# Fitting a helical minibinder to a LytB N-terminal domain protein

This site mixes aliphatic side chains on helices with charged groups and exposed loop backbone, so a binder must cover nonpolar surface without stranding polar groups away from water. The target is the sporulation stage II protein D amidase enhancer LytB N-terminal domain-containing protein from the Patescibacteria group, possibly just one domain of it.

Target sequence: MKTLIVAARTYAYYYIKQGGKYGTDELYQLDNTPSCQLYKGYGREALASDIVRAVTETKGEIITYNGQAIVAAYSSGAPEVYTDGTRSACSVWSGKYCQTGFEYLSGGIKDPAGAPYTRTTCGADNHCAGMSAAGGRQLINNGKNYKEVLMYYYKGTLIGKAY

Starting 67-residue minibinder: MSREELKREFAAFMAEYKADAAEFVKAAQEAKKNPTPETKKEYLKKGEELIESGLYLRFFIMFILNN

This is the structural model for those sequences.
């Protein structure tokens, strides 16, 4: 849960730092980031208190690359991510994110064996760029903490507090 | 958790989110109209507050209400 919370916070923080390039209504719509990144199968046993604790305990934590908040893309993942690795954001978003400063989205990051997939293919509603939620969950099950999972998928990044 | 408890928790998260959203909109408009270090700082502060209330609401919807 903390893994997804920190990624979602980082994504929102990135766009707030851009001075609201998408407008104030778009910032509200960024709180609906799941439409751009799929939240699948996570935490069916979660309690409201678990959500409150996870958000509170990670308050202000973001993922940085060269001192800047990242575009923390993520998806459900699919068996392809075990075999071929994550897709590059450059490819998924038609040349966006191909430039210097987005190396953490270059793709090729393989999921661990046994990742609990809820999707079978990468596609329009499961882009497979950035962090694999299924792969991240399996890393947690294998004993990694949430920071280790984030830095595994977003290579060259650090976890820090923006506030 | 009972249905009534879920409705009360959802309403509380929604109310906090809506209040923070209103404050963020005001701060964003002021920073656009009058871009000073002070208005930009307030914009960022209100944005950070909105991020936190938005996370509570979004993850409550995703993991509690949509099960």
């Amino acid at each position: 849960m903390k893994t997804l919370i920190v990624a979602a916070r980082t994504y929102a923080y990135y766009y707030i730092k851009q001075g609201g390039k998408y407008g104030t209504d778009e910032l509200y719509q960024l709180d609906n980031t799941p439409s751009c990144q799929l939240y699948k199968g996570y935490g069916r046993e979660a309690l409201a208190s678990d959500i409150v604790r996870a958000v509170t305990e990670t308050k202000g934590e973001i993922i940085t690359y060269n001192g800047q908040a990242i575009v923390a893309a993520y998806s459900s993942g699919a068996p392809e991510v075990y075999t071929d690795g994550t897709r590059s954001a450059c490819s998924v978003w038609s040349g966006k994110y191909c430039q210097t400063g987005f190396e953490y989205l270059s793709g090729g990051i393989k999921d661990p064996a046994g990742a609990p997939y809820t999707r079978t293919t990468c596609g329009a509603d499961n882009h497979c760029a950035g962090m694999s939620a299924a792969g991240g969950r399996q890393l947690i099950n294998n004993g990694k903490n949430y920071k280790e999972v984030l830095m595994y998928y977003y290579k060259g990044t650090l976890i820090g507090k923006a506030y | 958790m009972s249905r009534e408890e879920l409705k009360r928790e959802f309403a509380a998260f929604m109310a906090e989110y809506k209040a923070d959203a209103a404050e963020f909109v005001k701060a964003a408009q002021e920073a656009k109209k009058n871009p000073t270090p002070e208005t930009k700082k307030e914009y960022l502060k209100k944005g950070e507050e909105l991020i936190e209330s938005g996370l509570y609401l979004r993850f409550f919807i995703m993991f509690i209400l949509n099960n």

All structures and effects on binding are computed, not measured. Each round modifies the reference, the best design so far. Target residues are labelled as such; all others belong to the binder.

## Polar contacts and the end of helix 2

In round 1, F13->M/Y43->H/E52->N is expected to reduce affinity sharply. In the reference, F13 on helix 1 touches target V52. On helix 2, Y43 hydrogen-bonds to the backbone of target I16 and G20, while E52 forms a salt bridge with target R9 and a hydrogen bond with target Y163. Neutral asparagine cannot keep that charge pair, but the variant cannot be placed reliably, so the cause is uncertain.

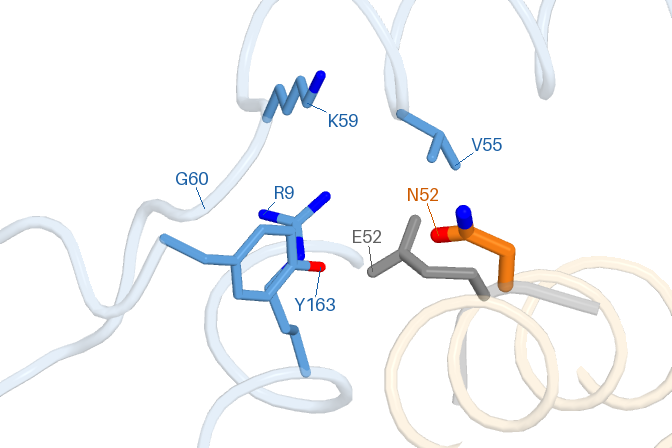
E52->N, old side chain gray and new orange, near target R9, K59 and Y163 in blue. Only one of the repeated predictions is pictured each time, with dashes for its possible hydrogen bonds; only those that persist from model to model count as bonds in the text.

Round 2, E9->R/Y43->F/M62->W/F63->L, is expected to reduce affinity. F43 still meets target I16 but lacks the hydroxyl for backbone hydrogen bonding. R9 and W62 offer little contact, and although L63 rests on target I51, I64 loses target L47 and I51. Either loss could matter.

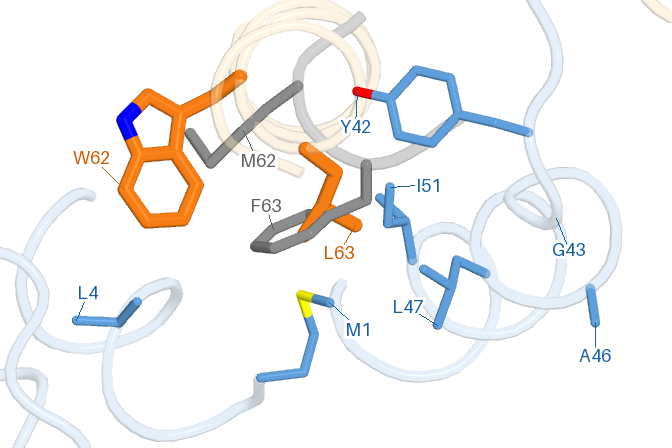
F63->L/M62->W with target M1, L4, L47 and I51.

E52->Y/M62->Q, in round 3, is expected to reduce affinity greatly. No dependable binding mode emerges. M62 only grazes the target in the reference, so losing the E52 salt bridge is the likelier cause.

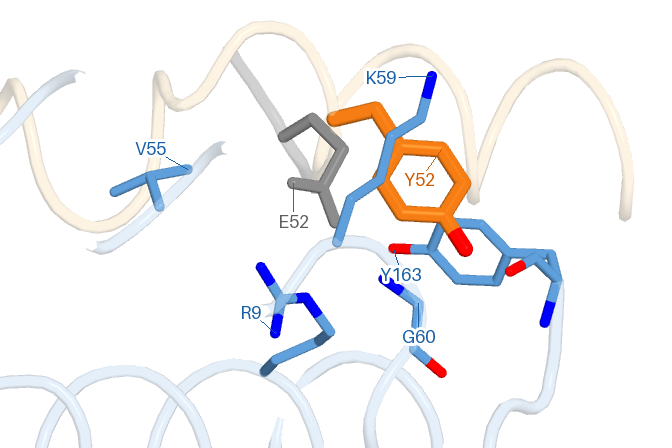
E52->Y overlaid on the earlier pose, near target R9 and Y163.

Round 4 brings A21->L/I64->V, which is expected to enhance affinity and becomes the reference. Position 21 stays off the interface. The smaller V64 trades target L47, A48 and I51 for target A46, while F59 gains target I51, suggesting that the helix settles differently.

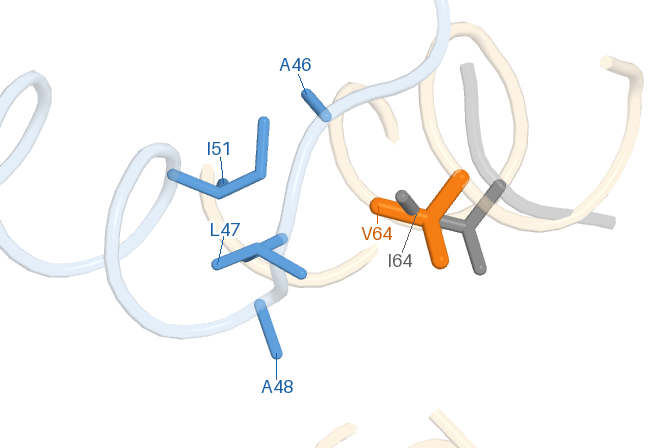
I64->V beside target A46, L47, A48 and I51.

With F24->L/I51->D/E52->K/F63->L, round 5 is expected to reduce affinity severely. The variant has no trustworthy placement. Plausibly, D51 brings charge into a largely nonpolar contact with target A12, Y13 and I16, while K52 repels target R9.

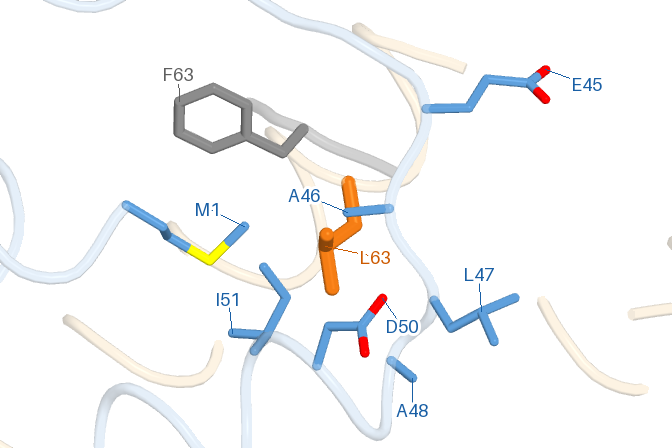
F63->L overlaid on the earlier pose, near target M1, A46 and I51.

Round 6, F10->Y/R58->K/L65->Y/N67->H, is expected to enhance affinity, and all four replacements carry forward. K58 keeps target L30 but gives up arginine's hydrogen bonds to target T33 and Y74. The terminal H67 adds a hydrogen bond to the backbone of target R44, which may compensate. Y10 and Y65 make no lasting contact.

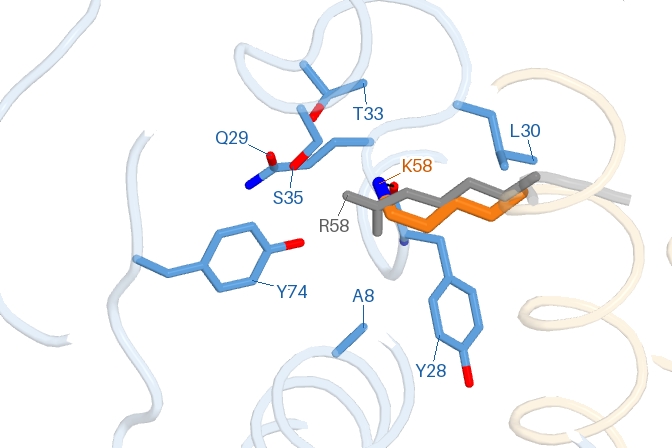
R58->K with target L30, T33 and Y74.

## Around target R9 and I16

In round 7, Y17->N/F24->N/Y43->S/F60->I is expected to reduce affinity greatly. Four aromatic rings disappear, and the complex cannot be modelled with confidence. Serine is probably too short to reach the target backbone as Y43 does.

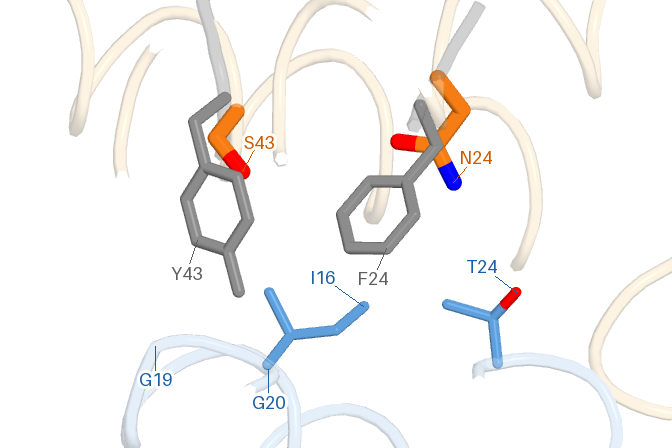
Y43->S/F24->N overlaid on the earlier pose, near target I16, G20 and T24.

Y17->F/I51->V is expected to reduce affinity in round 8. F17 gains packing against target T24 and Y28, and V51 makes a backbone hydrogen bond to target Y28. However, V51 no longer reaches target Y13 or I16, and Y43 loses its bond to target G20. Valine seems to underfill this patch.

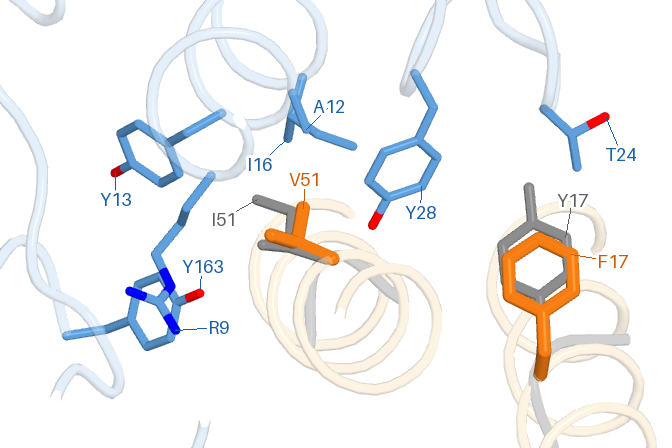
I51->V/Y17->F with target A12, Y13, I16 and Y28.

Round 9 tries V25->L/L44->S/E52->N/L57->M, which is expected to reduce affinity sharply. N52 merely brushes target V55 and Y163, without the salt bridge, and Y43, Y56 and F63 also lose contacts. The other replaced positions have little contact to lose, which points toward E52 as an anchor.

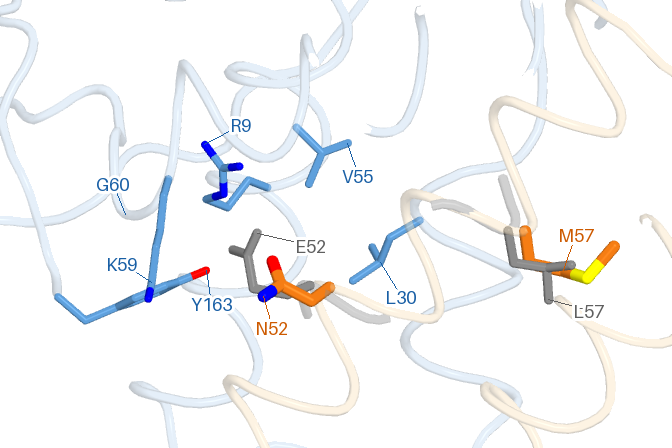
E52->N/L57->M with target R9, V55 and Y163.

## The aromatic cluster and the interface rim

For round 10, Y43->D/F63->I is expected to reduce affinity greatly. The short, charged D43 loses tyrosine's hold on target I16, G19 and G20. I63 still meets target M1 and I51, but lacks the contact of F63 with target Y39 and its backbone bond to target A46. Both ends of the interface appear to loosen.

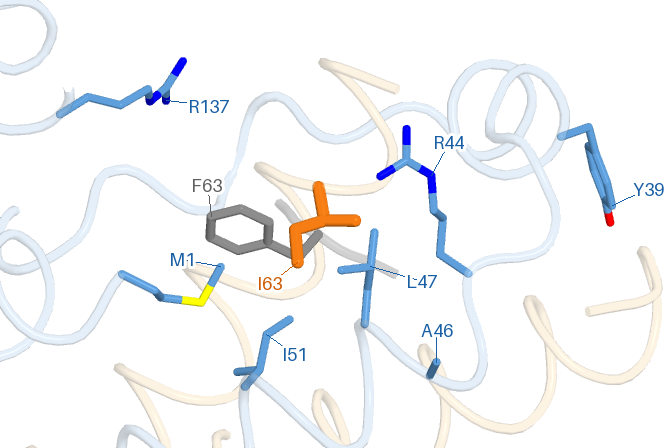
F63->I among target M1, Y39, A46 and I51.

Round 11, E48->Q/F59->I/F60->L/F63->R, is expected to reduce affinity severely. Q48 keeps target Y163, but I59 loses target A8 and the binder shifts. New contacts, including a salt bridge from R63 to target D50, apparently cannot replace the broad nonpolar faces of the phenylalanines.

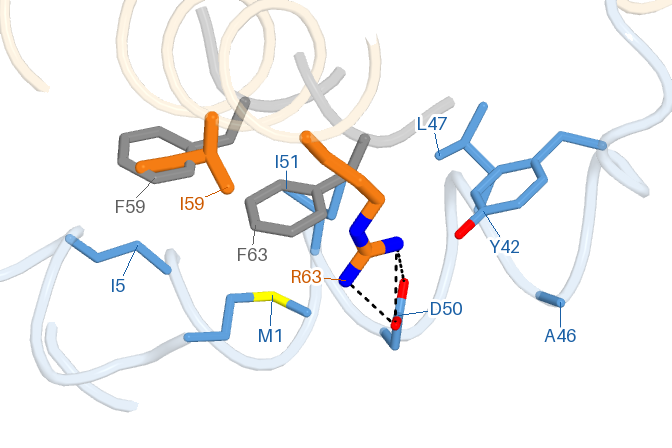
F63->R/F59->I with target I5, L47, D50 and I51.

In round 12, E48->L/L50->R is expected to reduce affinity. L48 adds contact with target Y13, but R50 only skims target L27, where leucine sits snugly, and F63 loses target I51. A charged group may suit this nonpolar edge poorly.

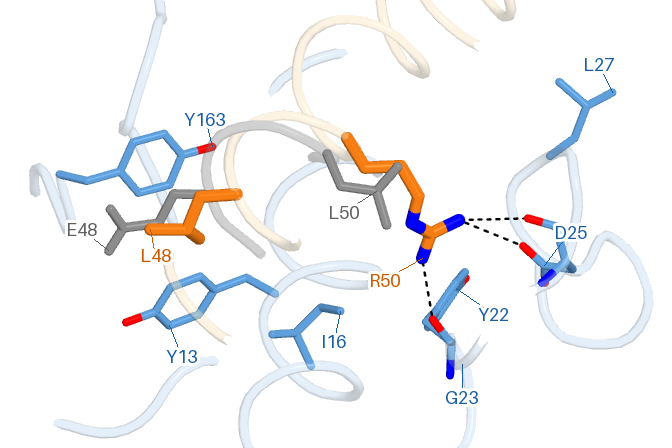
L50->R/E48->L near target Y13, L27 and Y163.

## The nonpolar face of helix 2 and its surroundings

L6->K/Y56->L/M62->I, in round 13, is expected to enhance affinity and becomes the reference. L56 gives up tyrosine's hydrogen bond to target T56, keeps target V52 and V55, and adds target I51, a plausible match of aliphatic surfaces. K6 gains a salt bridge with target E45, while I62 keeps target C36 and loses target Y39. Either gain could explain the result.

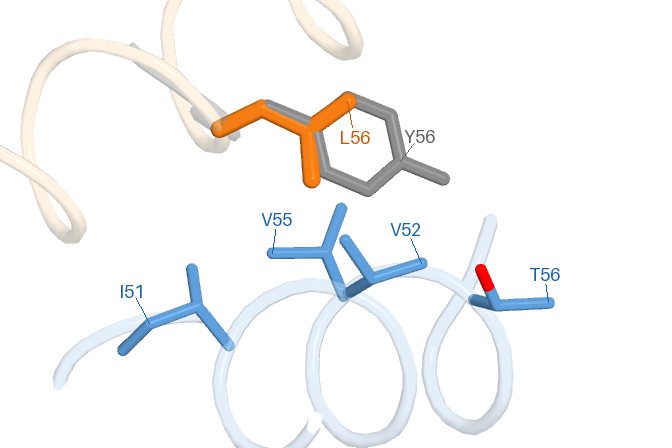
Y56->L against target I51, V52, V55 and T56.

Round 14, L44->Y/I51->L/F59->Y/I62->Q, is expected to reduce affinity greatly. Y44 gains packing, and Y59 and Q62 hydrogen-bond to the backbone of target L4 and Y39 respectively, so the contacts explain this poorly. L51 does lose target I16, and burying new polar groups may be costly.

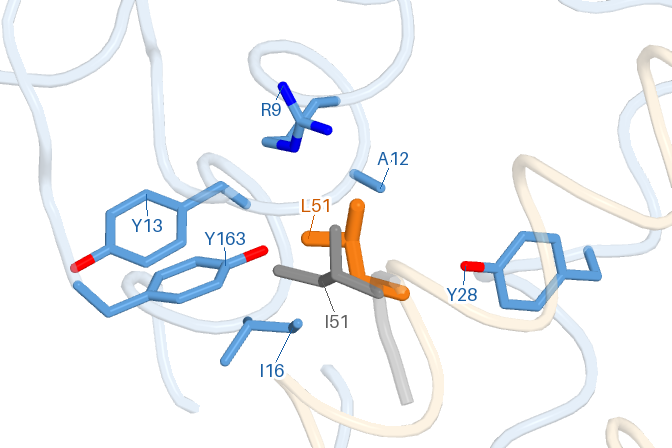
I51->L with target A12, Y13, I16 and Y28.

In round 15, P35->G/K41->A is expected to leave affinity about the same, and the reference stands. Neither loop position 35 nor helical position 41 engages the target before or after. K58 loses target L30 at no apparent cost.

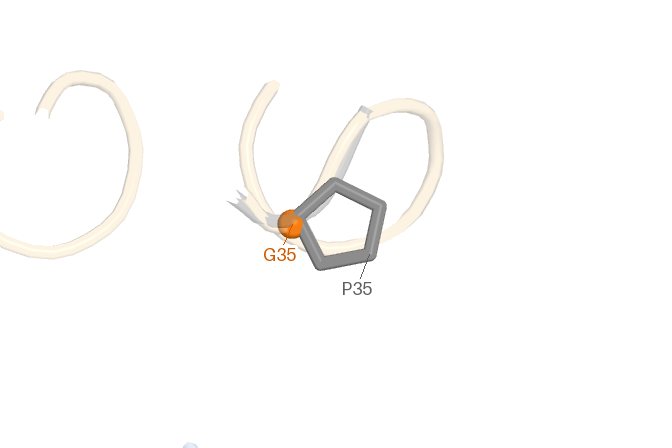
P35->G, with the old binder overlaid on the new pose and no target residue close enough to draw.

With F60->L/F63->E, round 16 is expected to reduce affinity sharply. L60 keeps target A48 and adds target I51. E63 hydrogen-bonds to the backbone of target A46 but abandons target M1 and I51, and the binder shifts, with V64 and H67 losing contacts. A carboxylate is probably a poor substitute for a ring on this nonpolar surface.

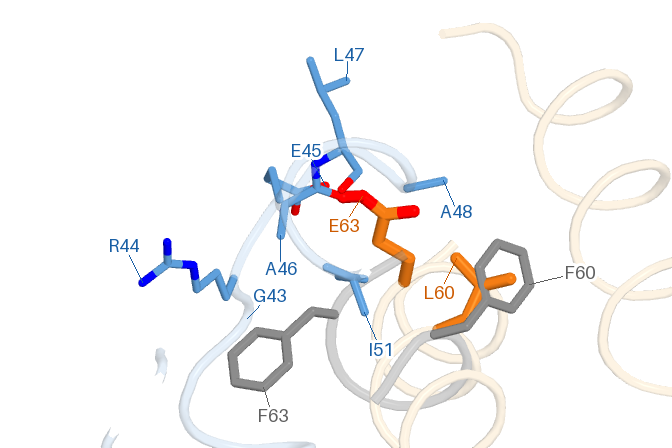
F63->E/F60->L near target A46, L47, A48 and I51.

Round 17 introduces Y17->W/F60->K/I61->A/I62->T, which is expected to reduce affinity. W17 keeps target Y28, position 60 moves from target A48 to target I51, and T62 only grazes target C36. Packing elsewhere is both gained and lost. Added polarity along this face may be the cost.

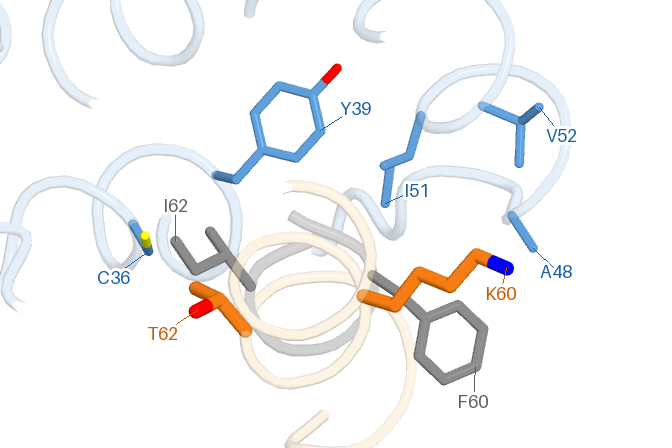
F60->K/I62->T with target C36, A48 and I51.

R8->A/F24->H/I61->V is expected to leave affinity essentially unchanged in round 18 and is not kept. None of these positions holds the target in the reference, and H24 only brushes target T24, which fits the outcome.

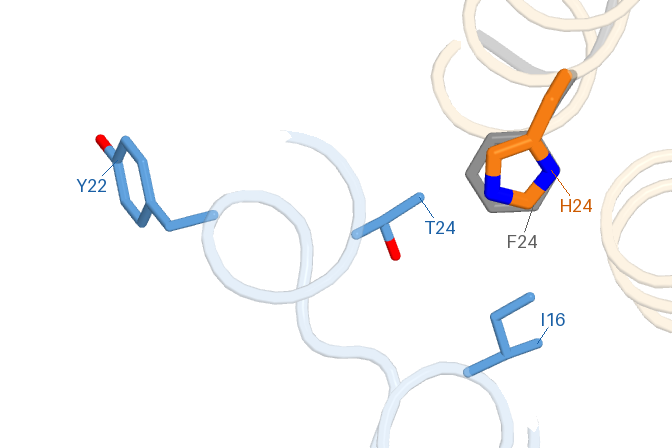
F24->H near target I16, Y22 and T24.

## What this target wants

The best design comes from round 13 and is expected to enhance affinity greatly over the start. It carries L6->K/F10->Y/A21->L/Y56->L/R58->K/M62->I/I64->V/L65->Y/N67->H.

Final sequence: MSREEKKREYAAFMAEYKADLAEFVKAAQEAKKNPTPETKKEYLKKGEELIESGLLLKFFIIFVYNH

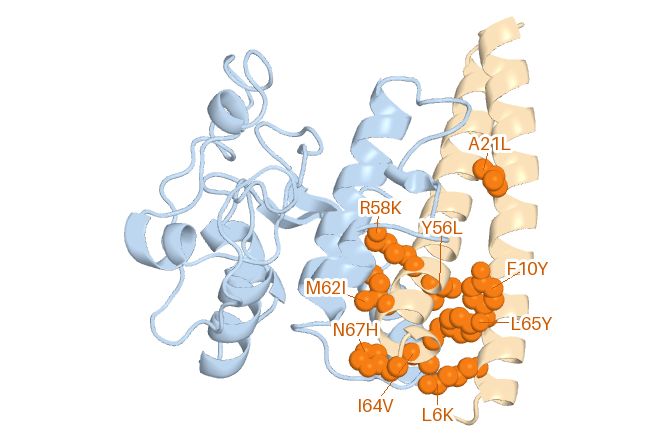
The final complex, target pale blue and binder pale orange, with side chains that differ from the start as orange spheres.

Every round combines replacements, so individual preferences are inferences. The predictions favor an interface carried by helix 2, with tyrosine at 43 reaching the backbone of target I16, G19 and G20, and glutamate at 52 pairing with target R9 and Y163.

They also favor a continuous nonpolar face: isoleucine at 51 against target A12, Y13 and I16, leucines at 55 and 56 around target V55, and phenylalanines at 59, 60 and 63 over target M1, L4, I5, A48 and I51. Compact aliphatic residues at 62 and 64, lysine at 6 near target E45, and histidine at 67 accompany predicted gains. Positions 8, 35, 41 and 61 appear tolerant.

The predictions disfavor removing the charge at 52 or the hydroxyl-bearing ring at 43, reshaping I51 even to valine or leucine, and exchanging the clustered phenylalanines for aliphatic or polar residues, even when a new hydrogen bond or salt bridge results.